Nanobody substitutions against Trafficking protein particle complex subunit 2-like

The target is Trafficking protein particle complex subunit 2-like, from Sternorrhyncha.

Target sequence: MANRYYFVMVGREDNPLYQRGFSCKEANDNENKYYYEFIAHASLDLLDEQVWQTDHMYLKTIDKFNDMMVSAFVTPTGVKFLMVHDSKNEEGIKKFFTSVYELFIKYSLNPFYKINTPINSTYFDSKVNFLGRKFLTGN

Starting nanobody, numbered sequentially rather than by an antibody scheme: QVQLVESGGGLVQSGDSLRLSCTASGRTDDLGYYGWYRQAPGKRRELVADIFGEDGTRYADSVKGRFTISRDNTKDTVYLQMNSLKPEDTAVYYCNAADLTTLRNYWGKGTQVTVSS

The predicted pose of the binder on its target:
């Protein structure tokens, strides 16, 4: 009934920028975290191949592993958004990615933020959590 | 559909300046993002500079202080002013635009910039 969602933002050199789980279940458990991160990382080669085949930023499901799917969104700057999930909620994931991208644009204009580095902002994290509740786990 | 056409590339000497132009045509009303990217032989395409609507501009560290991105919305045109050019700036320069309503991403065919020592 409750779906699992694990969100990852990856930089141009496949470096981690941000991660956060959303679930009525144990998405942020250490064992599950490493499992989801492995799935997300393993999908990056497939993502790189698919980006050249479309002008769409939202790529839908790009990979599947066991009962999990990986949905993807790639920004013009090459920052990659990945969602490891077991849901049928593609529209919610698309809206979540779009809203996080708008938030990321504004965050990345901060002159103290160095491009392609981890996002260490409690404000950013708070807004992402709200968006996750709005589009992924809640009504 | 949106088409992007770059111009202004060429062969120059180290220390010279160039101004690249990128003109967008088609359904350009909702293009909220423009960027200049470059790709040298054997390397990945990298961001040079971009501009987000009214939110501001960004520059790669390697070009800060030398390059300036600007846009003229009346002509659907984005410019890259490149000053104090170096041989390491040699690349094909691509214009990129994004429509944030449709989530579509558009690329030009590129213009060659070659900087000799």
């Amino acid at each position: 009934m409750a779906n699992r969602y694990y969100f990852v933002m990856v930089g141009r050199e496949d470096n981690p920028l941000y991660q956060r789980g959303f679930s009525c279940k144990e998405a942020n458990d250490n064992e599950n975290k490493y499992y989801y991160e492995f799935i997300a990382h393993a999908s990056l080669d497939l993502l790189d191949e698919q980006v050249w085949q479309t002008d769409h930023m939202y790529l839908k499901t790009i990979d599947k592993f066991n009962d999990m799917m990986v949905s993807a969104f790639v920004t013009p700057t090459g920052v990659k958004f990945l969602m490891v999930h077991d849901s049928k909620n593609e529209e919610g994931i698309k809206k979540f990615f779009t809203s996080v991208y708008e938030l990321f644009i504004k965050y990345s204009l901060n002159p103290f933020y160095k491009i392609n580095t981890p996002i260490n902002s409690t404000y950013f994290d708070s807004k992402v959590n709200f968006l996750g509740r709005k589009f992924l786990t809640g009504n | 559909q949106v088409q992007l056409v770059e111009s202004g590339g060429g062969l120059v000497q180290s220390g010279d300046s160039l101004r690249l132009s990128c003109t967008a045509s088609g359904r350009t009303d909702d293009l909220g993002y423009y960027g200049w990217y470059r790709q040298a032989p054997g390397k990945r395409r990298e961001l040079v500079a971009d501009i987000f609507g009214e939110d501001g501009t960004r520059y790669a560290d390697s070009v800060k202080g030398r390059f300036t991105i600007s846009r003229d919305n009346t002509k659907d045109t984005v410019y890259l002013q490149m000053n104090s050019l170096k041989p390491e700036d040699t690349a094909v320069y691509y214009c990129n635009a994004a429509d944030l309503t449709t989530l579509r991403n558009y690329w030009g065919k590129g213009t060659q910039v070659t900087v000799s020592s």

All structures and outcomes here are computational predictions, not measurements.

1. The first mutant changes the binder's CDR3 with L to W at position 103 and N to L at position 105. Both original residues touch target M57, L103 also meets target F73 and K94, and their backbones hydrogen-bond to those of target M57 and D55, respectively. The prediction: a far worse binder. The mutant cannot be placed reliably on the target. Tryptophan may be too bulky here, but the pair cannot be separated.

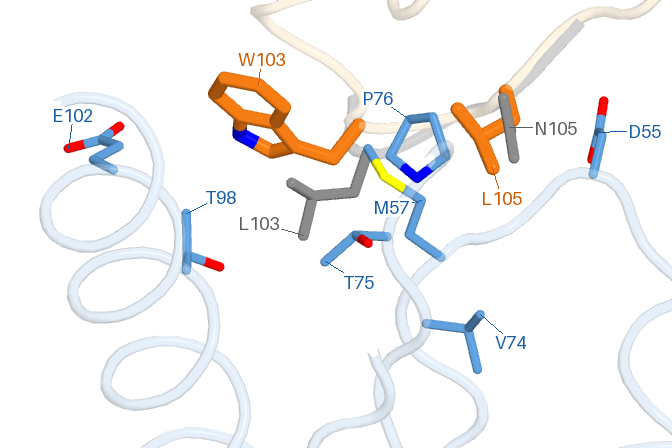
L to W at 103 and N to L at 105, overlaid on the earlier pose near target D55 and M57, with old side chains gray, new ones orange and target residues blue. Dashes in these pictures mark polar contacts in a single prediction; a bond that most other predictions lack is treated as absent in the text.

2. Next come F to M at position 52, in CDR2, and N to K at position 105. Binder F52 rests on target I105, while N105 lies against target M57. Predicted affinity, with the running best as reference, decreases sharply. No dependable complex emerges. Losing an aromatic ring or putting charge beside methionine could each be responsible.

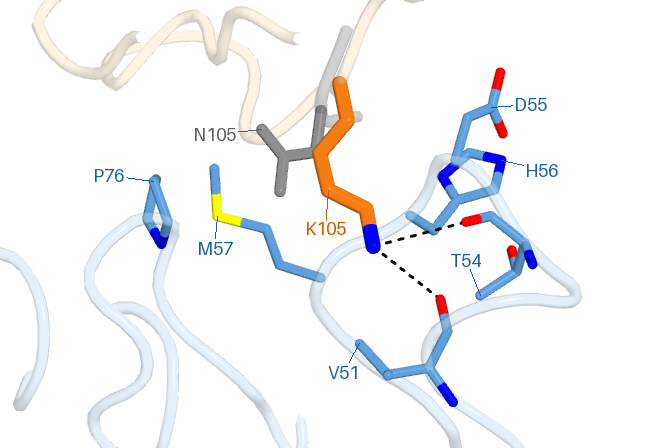
N to K at 105, with target D55, H56, M57 and P76.

3. This mutant has A to M at position 98 and R to N at position 104, both in CDR3. Binder A98 grazes target M57 and P76, while R104 forms a salt bridge with target D55 and hydrogen-bonds to target H56. Relative to the running best, the pair greatly weakens the predicted association. The pose is again uncertain, leaving crowding at 98 and lost charge at 104 as candidate causes.

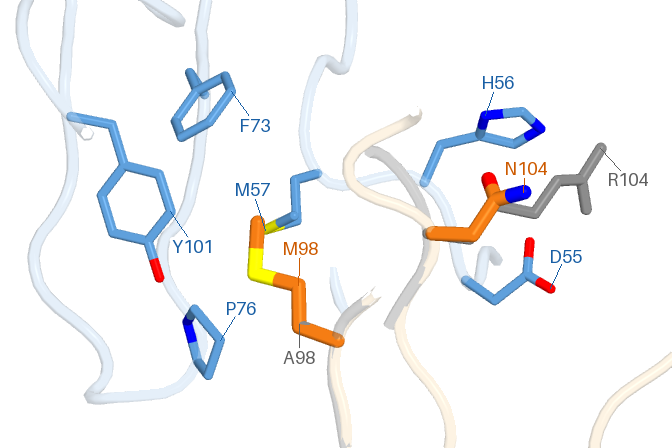
A to M at 98 and R to N at 104, overlaid on the earlier pose near target D55, H56 and P76.

4. Here Y to W at position 33, in CDR1, accompanies N to L at position 105. Binder Y33 touches target P76, and N105 touches target M57 while pairing with the D55 backbone. Modelled binding improves greatly, and this becomes the running best. W33 covers target P76 and T77, and L105 keeps the backbone bond while contacting target D55, M57 and P76. Framework Y37 trades some contact with target P76 and T77 for target W52. More nonpolar surface around the proline probably helps, though neither substitution earns credit alone. Since leucine is accommodated, W103 becomes the likelier problem in mutant 1.

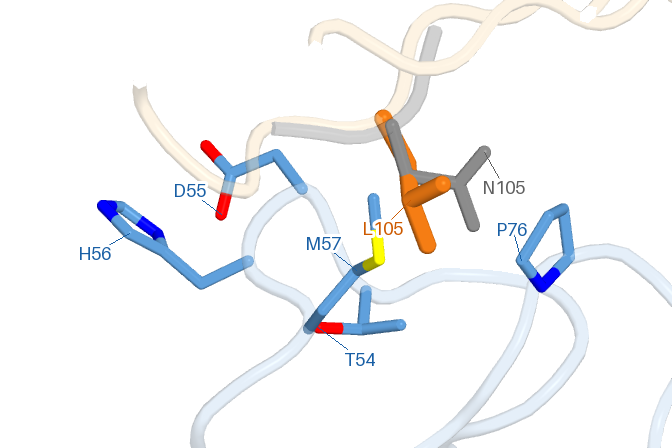
N to L at 105, with target D55, M57 and P76.

5. The substitutions are T to V at position 57, in CDR2, and R to N at position 104. Binder T57 has no lasting target contact, whereas R104 engages target D55 and H56. Versus the running best, the mutant is predicted to bind about equally well, and it is not kept. V57 stays uninvolved, and N104 hydrogen-bonds to target H56. The salt bridge thus seems dispensable here, shifting suspicion in mutant 3 toward M98.

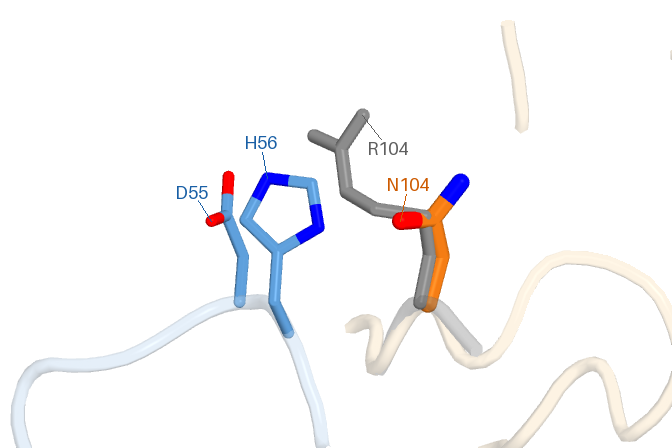
R to N at 104, with target D55 and H56.

6. Now F to H at position 52 joins R to P at position 104. Binder F52 lies against target I105 and L109, and R104 holds target D55 and H56. The computed result: a much worse binder. H52 retains only target I105, and P104 merely brushes the target's D55 to M57 stretch. Histidine probably suits the nonpolar helix poorly, and proline may distort CDR3 between its backbone bonds.

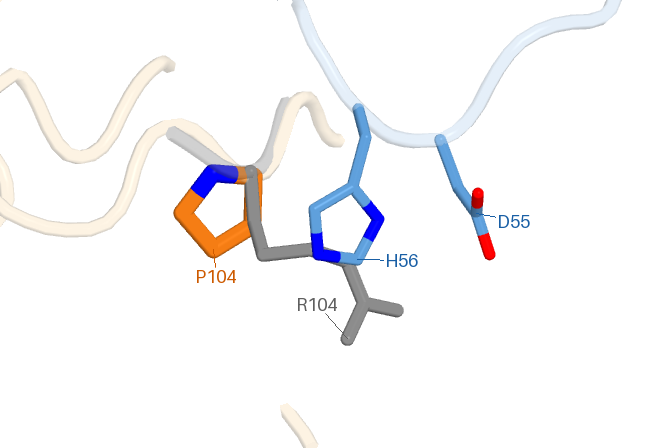
R to P at 104, with target D55 and H56.

7. This mutant combines T to Q at position 57 with L to I at position 103. Binder T57 makes no steady contact, while L103 sits against target M57 and F73. Expected affinity decreases from the running best. Q57 adds nothing, and I103 keeps leucine's partners, but neighboring R104 and L105 lose some contact with target D55. Isoleucine's branching near the backbone may nudge the loop.

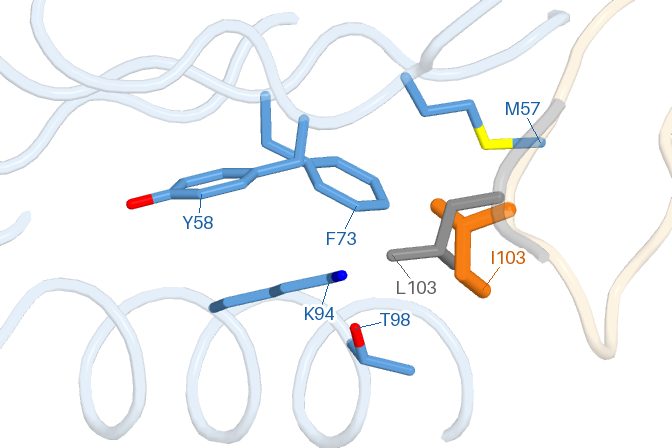
L to I at 103, with target M57 and F73.

8. Next are G to M at position 56, in CDR2, and N to W at position 96, in CDR3. The original residues only skim target L109 and P76, respectively. Relative to the running best, the pair weakens the modelled association. M56 now meets target L109, and W96 meets target P76 and T77, but binder F52 loses target L109 and binder W107 loses target W52. The added bulk may displace established contacts.

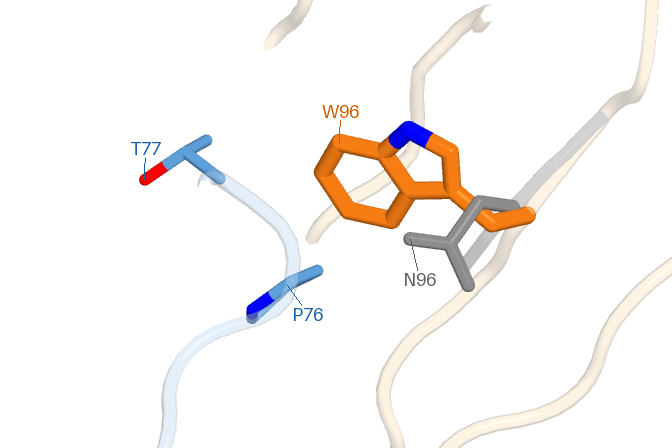
N to W at 96, with target P76 and T77.

9. Within CDR2, F to Y at position 52 accompanies R to T at position 58. Binder F52 contacts target I105 and L109, while R58 hydrogen-bonds to target S108 and touches target I115. Predicted binding improves, making this the running best. Y52 keeps both nonpolar partners, and T58 only grazes target I115. The contacts do not explain the gain, and either substitution could supply it.

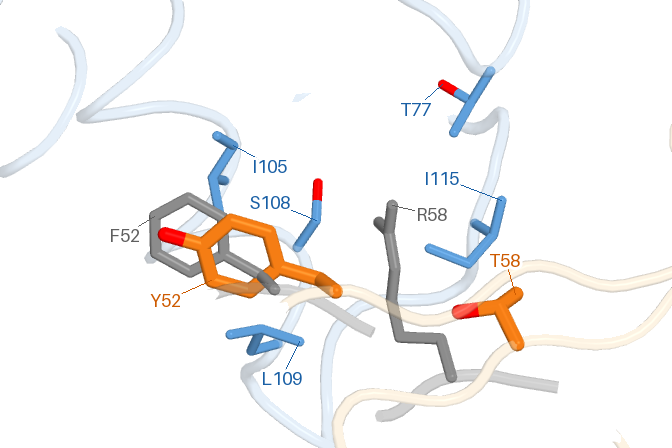
F to Y at 52 and R to T at 58, with target I105, S108, L109 and I115.

10. This mutant carries A to N at position 98 and L to Y at position 100, in CDR3. Binder A98 sits against target P76, and L100 against target Y101. Versus the running best, it is predicted to bind far worse. No trustworthy pose results. Both replacements are larger and more polar, which may not suit these close nonpolar contacts.

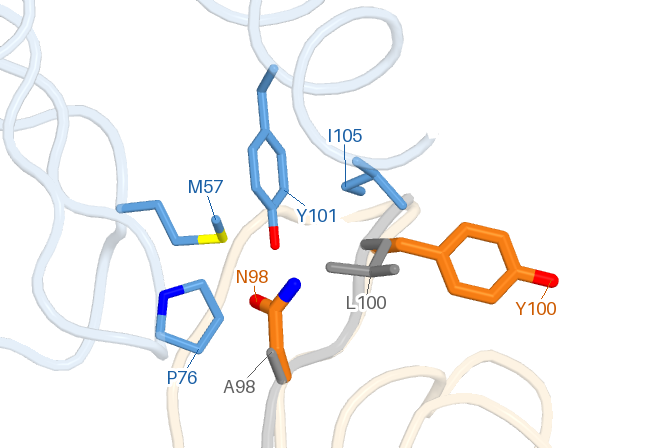
A to N at 98 and L to Y at 100, overlaid on the earlier pose near target P76 and Y101.

11. Here G to D at position 56 joins L to F at position 105. Binder G56 skims target L109, and L105 contacts target D55, M57 and P76. The prediction: a worse binder. F105 additionally reaches target H56 and T75, D56 meets target L109, and binder Y37 loses target W52. Charge against leucine, or an oversized ring, may outweigh the extra contact.

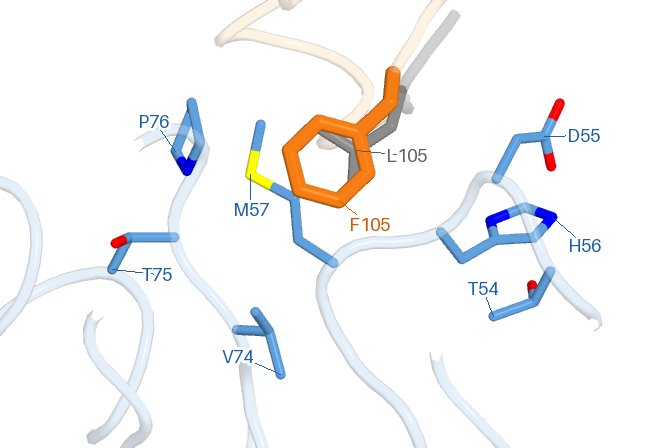
L to F at 105, with target D55, H56, M57, T75 and P76.

12. The substitutions are W to E at position 33 and Y to V at position 52. Binder W33 covers target P76 and T77, while Y52 spans target I105 and L109. Computed affinity falls steeply from the running best. E33 keeps target P76 and hydrogen-bonds to target Y101, while V52 reaches only target L109. The new bond probably cannot repay the lost aromatic surface.

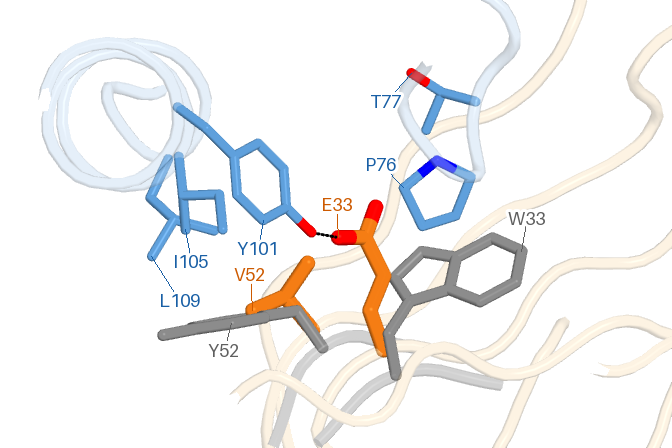
W to E at 33 and Y to V at 52, with target P76, T77, Y101, I105 and L109.

13. Now L to G at position 100 accompanies L to I at position 103. Binder L100 touches target Y101, and L103 touches target M57 and F73. Relative to the running best, the pair greatly weakens the predicted association. G100 loses its contact. I103 adds target T98, but binder L105 again loses side-chain packing with target D55. The drop exceeds that of mutant 7, suggesting that leucine at 100 matters, although the backgrounds differ.

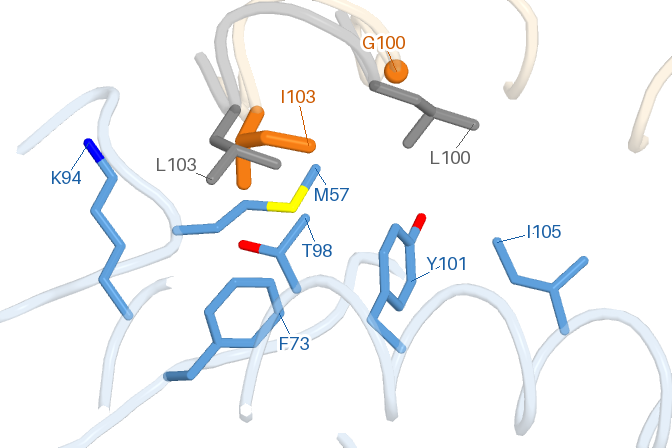
L to G at 100 and L to I at 103, with target M57, F73, T98 and Y101.

14. This mutant pairs W to S at position 33 with R to K at position 104. Binder W33 lies over target P76 and T77, and R104 engages target D55 and H56. Modelled binding worsens greatly. S33 hardly reaches the target, and K104 retains only target H56. Because mutant 5 tolerates losing the salt bridge, the shrunken side chain at 33 is the likelier cause.

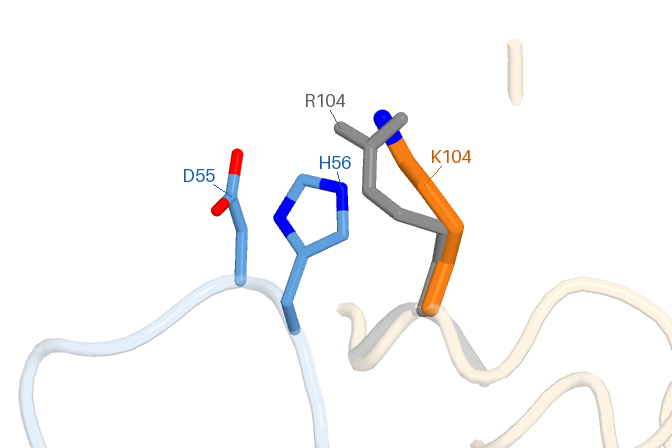
R to K at 104, with target D55 and H56.

15. Here W to L at position 33 joins T to A at position 58. Binder W33 contacts target P76 and T77, while T58 grazes target I115. Versus the running best, the mutant is predicted to bind about equally well, and it is not kept. L33 meets target I105, A58 meets target L109, and binder Y37 settles against target P76 and T77. This rearranged nonpolar packing may compensate for the missing tryptophan.

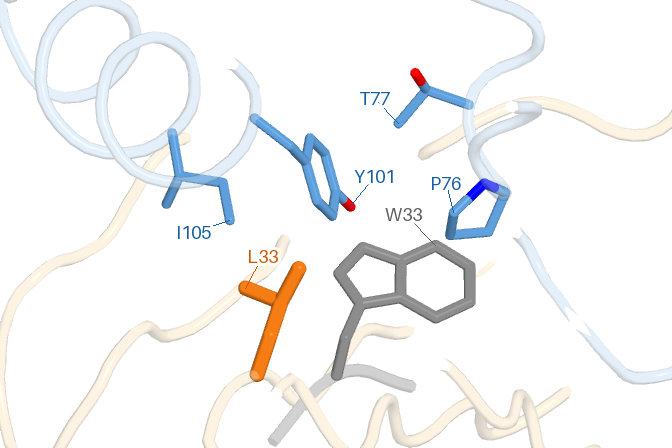
W to L at 33, with target P76, T77, Y101 and I105.

The best design is mutant 9, carrying W33, Y52, T58 and L105. It has a confidently modelled interface and is predicted to bind far better than the starting nanobody.

Final sequence: QVQLVESGGGLVQSGDSLRLSCTASGRTDDLGWYGWYRQAPGKRRELVADIYGEDGTTYADSVKGRFTISRDNTKDTVYLQMNSLKPEDTAVYYCNAADLTTLRLYWGKGTQVTVSS

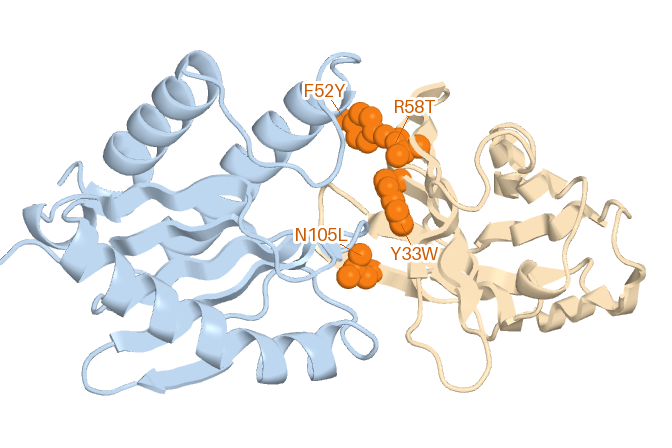
The final complex, with the target pale blue, the binder pale orange and side chains that differ from the start as orange spheres.

For this target, the predictions favor nonpolar coverage of its P76 and T77 loop and its Y101, I105 and L109 helix, together with backbone pairing to its D55 and M57. On the binder, that means a sizable hydrophobic residue at 33, phenylalanine or tyrosine at 52, small alanine at 98, and leucines at 100, 103 and 105. Position 104 accepts arginine or asparagine, and 58 can be short. Framework Y37, R45 and W107 lie against target W52, and binder R44 forms a salt bridge with target D48, though these positions are untested.

The predictions disfavor small polar or charged residues at 33, extra bulk at 56, 96, 98 or 103, isoleucine at 103, and proline at 104. Because every mutant carries paired substitutions, these single-position preferences remain inferences.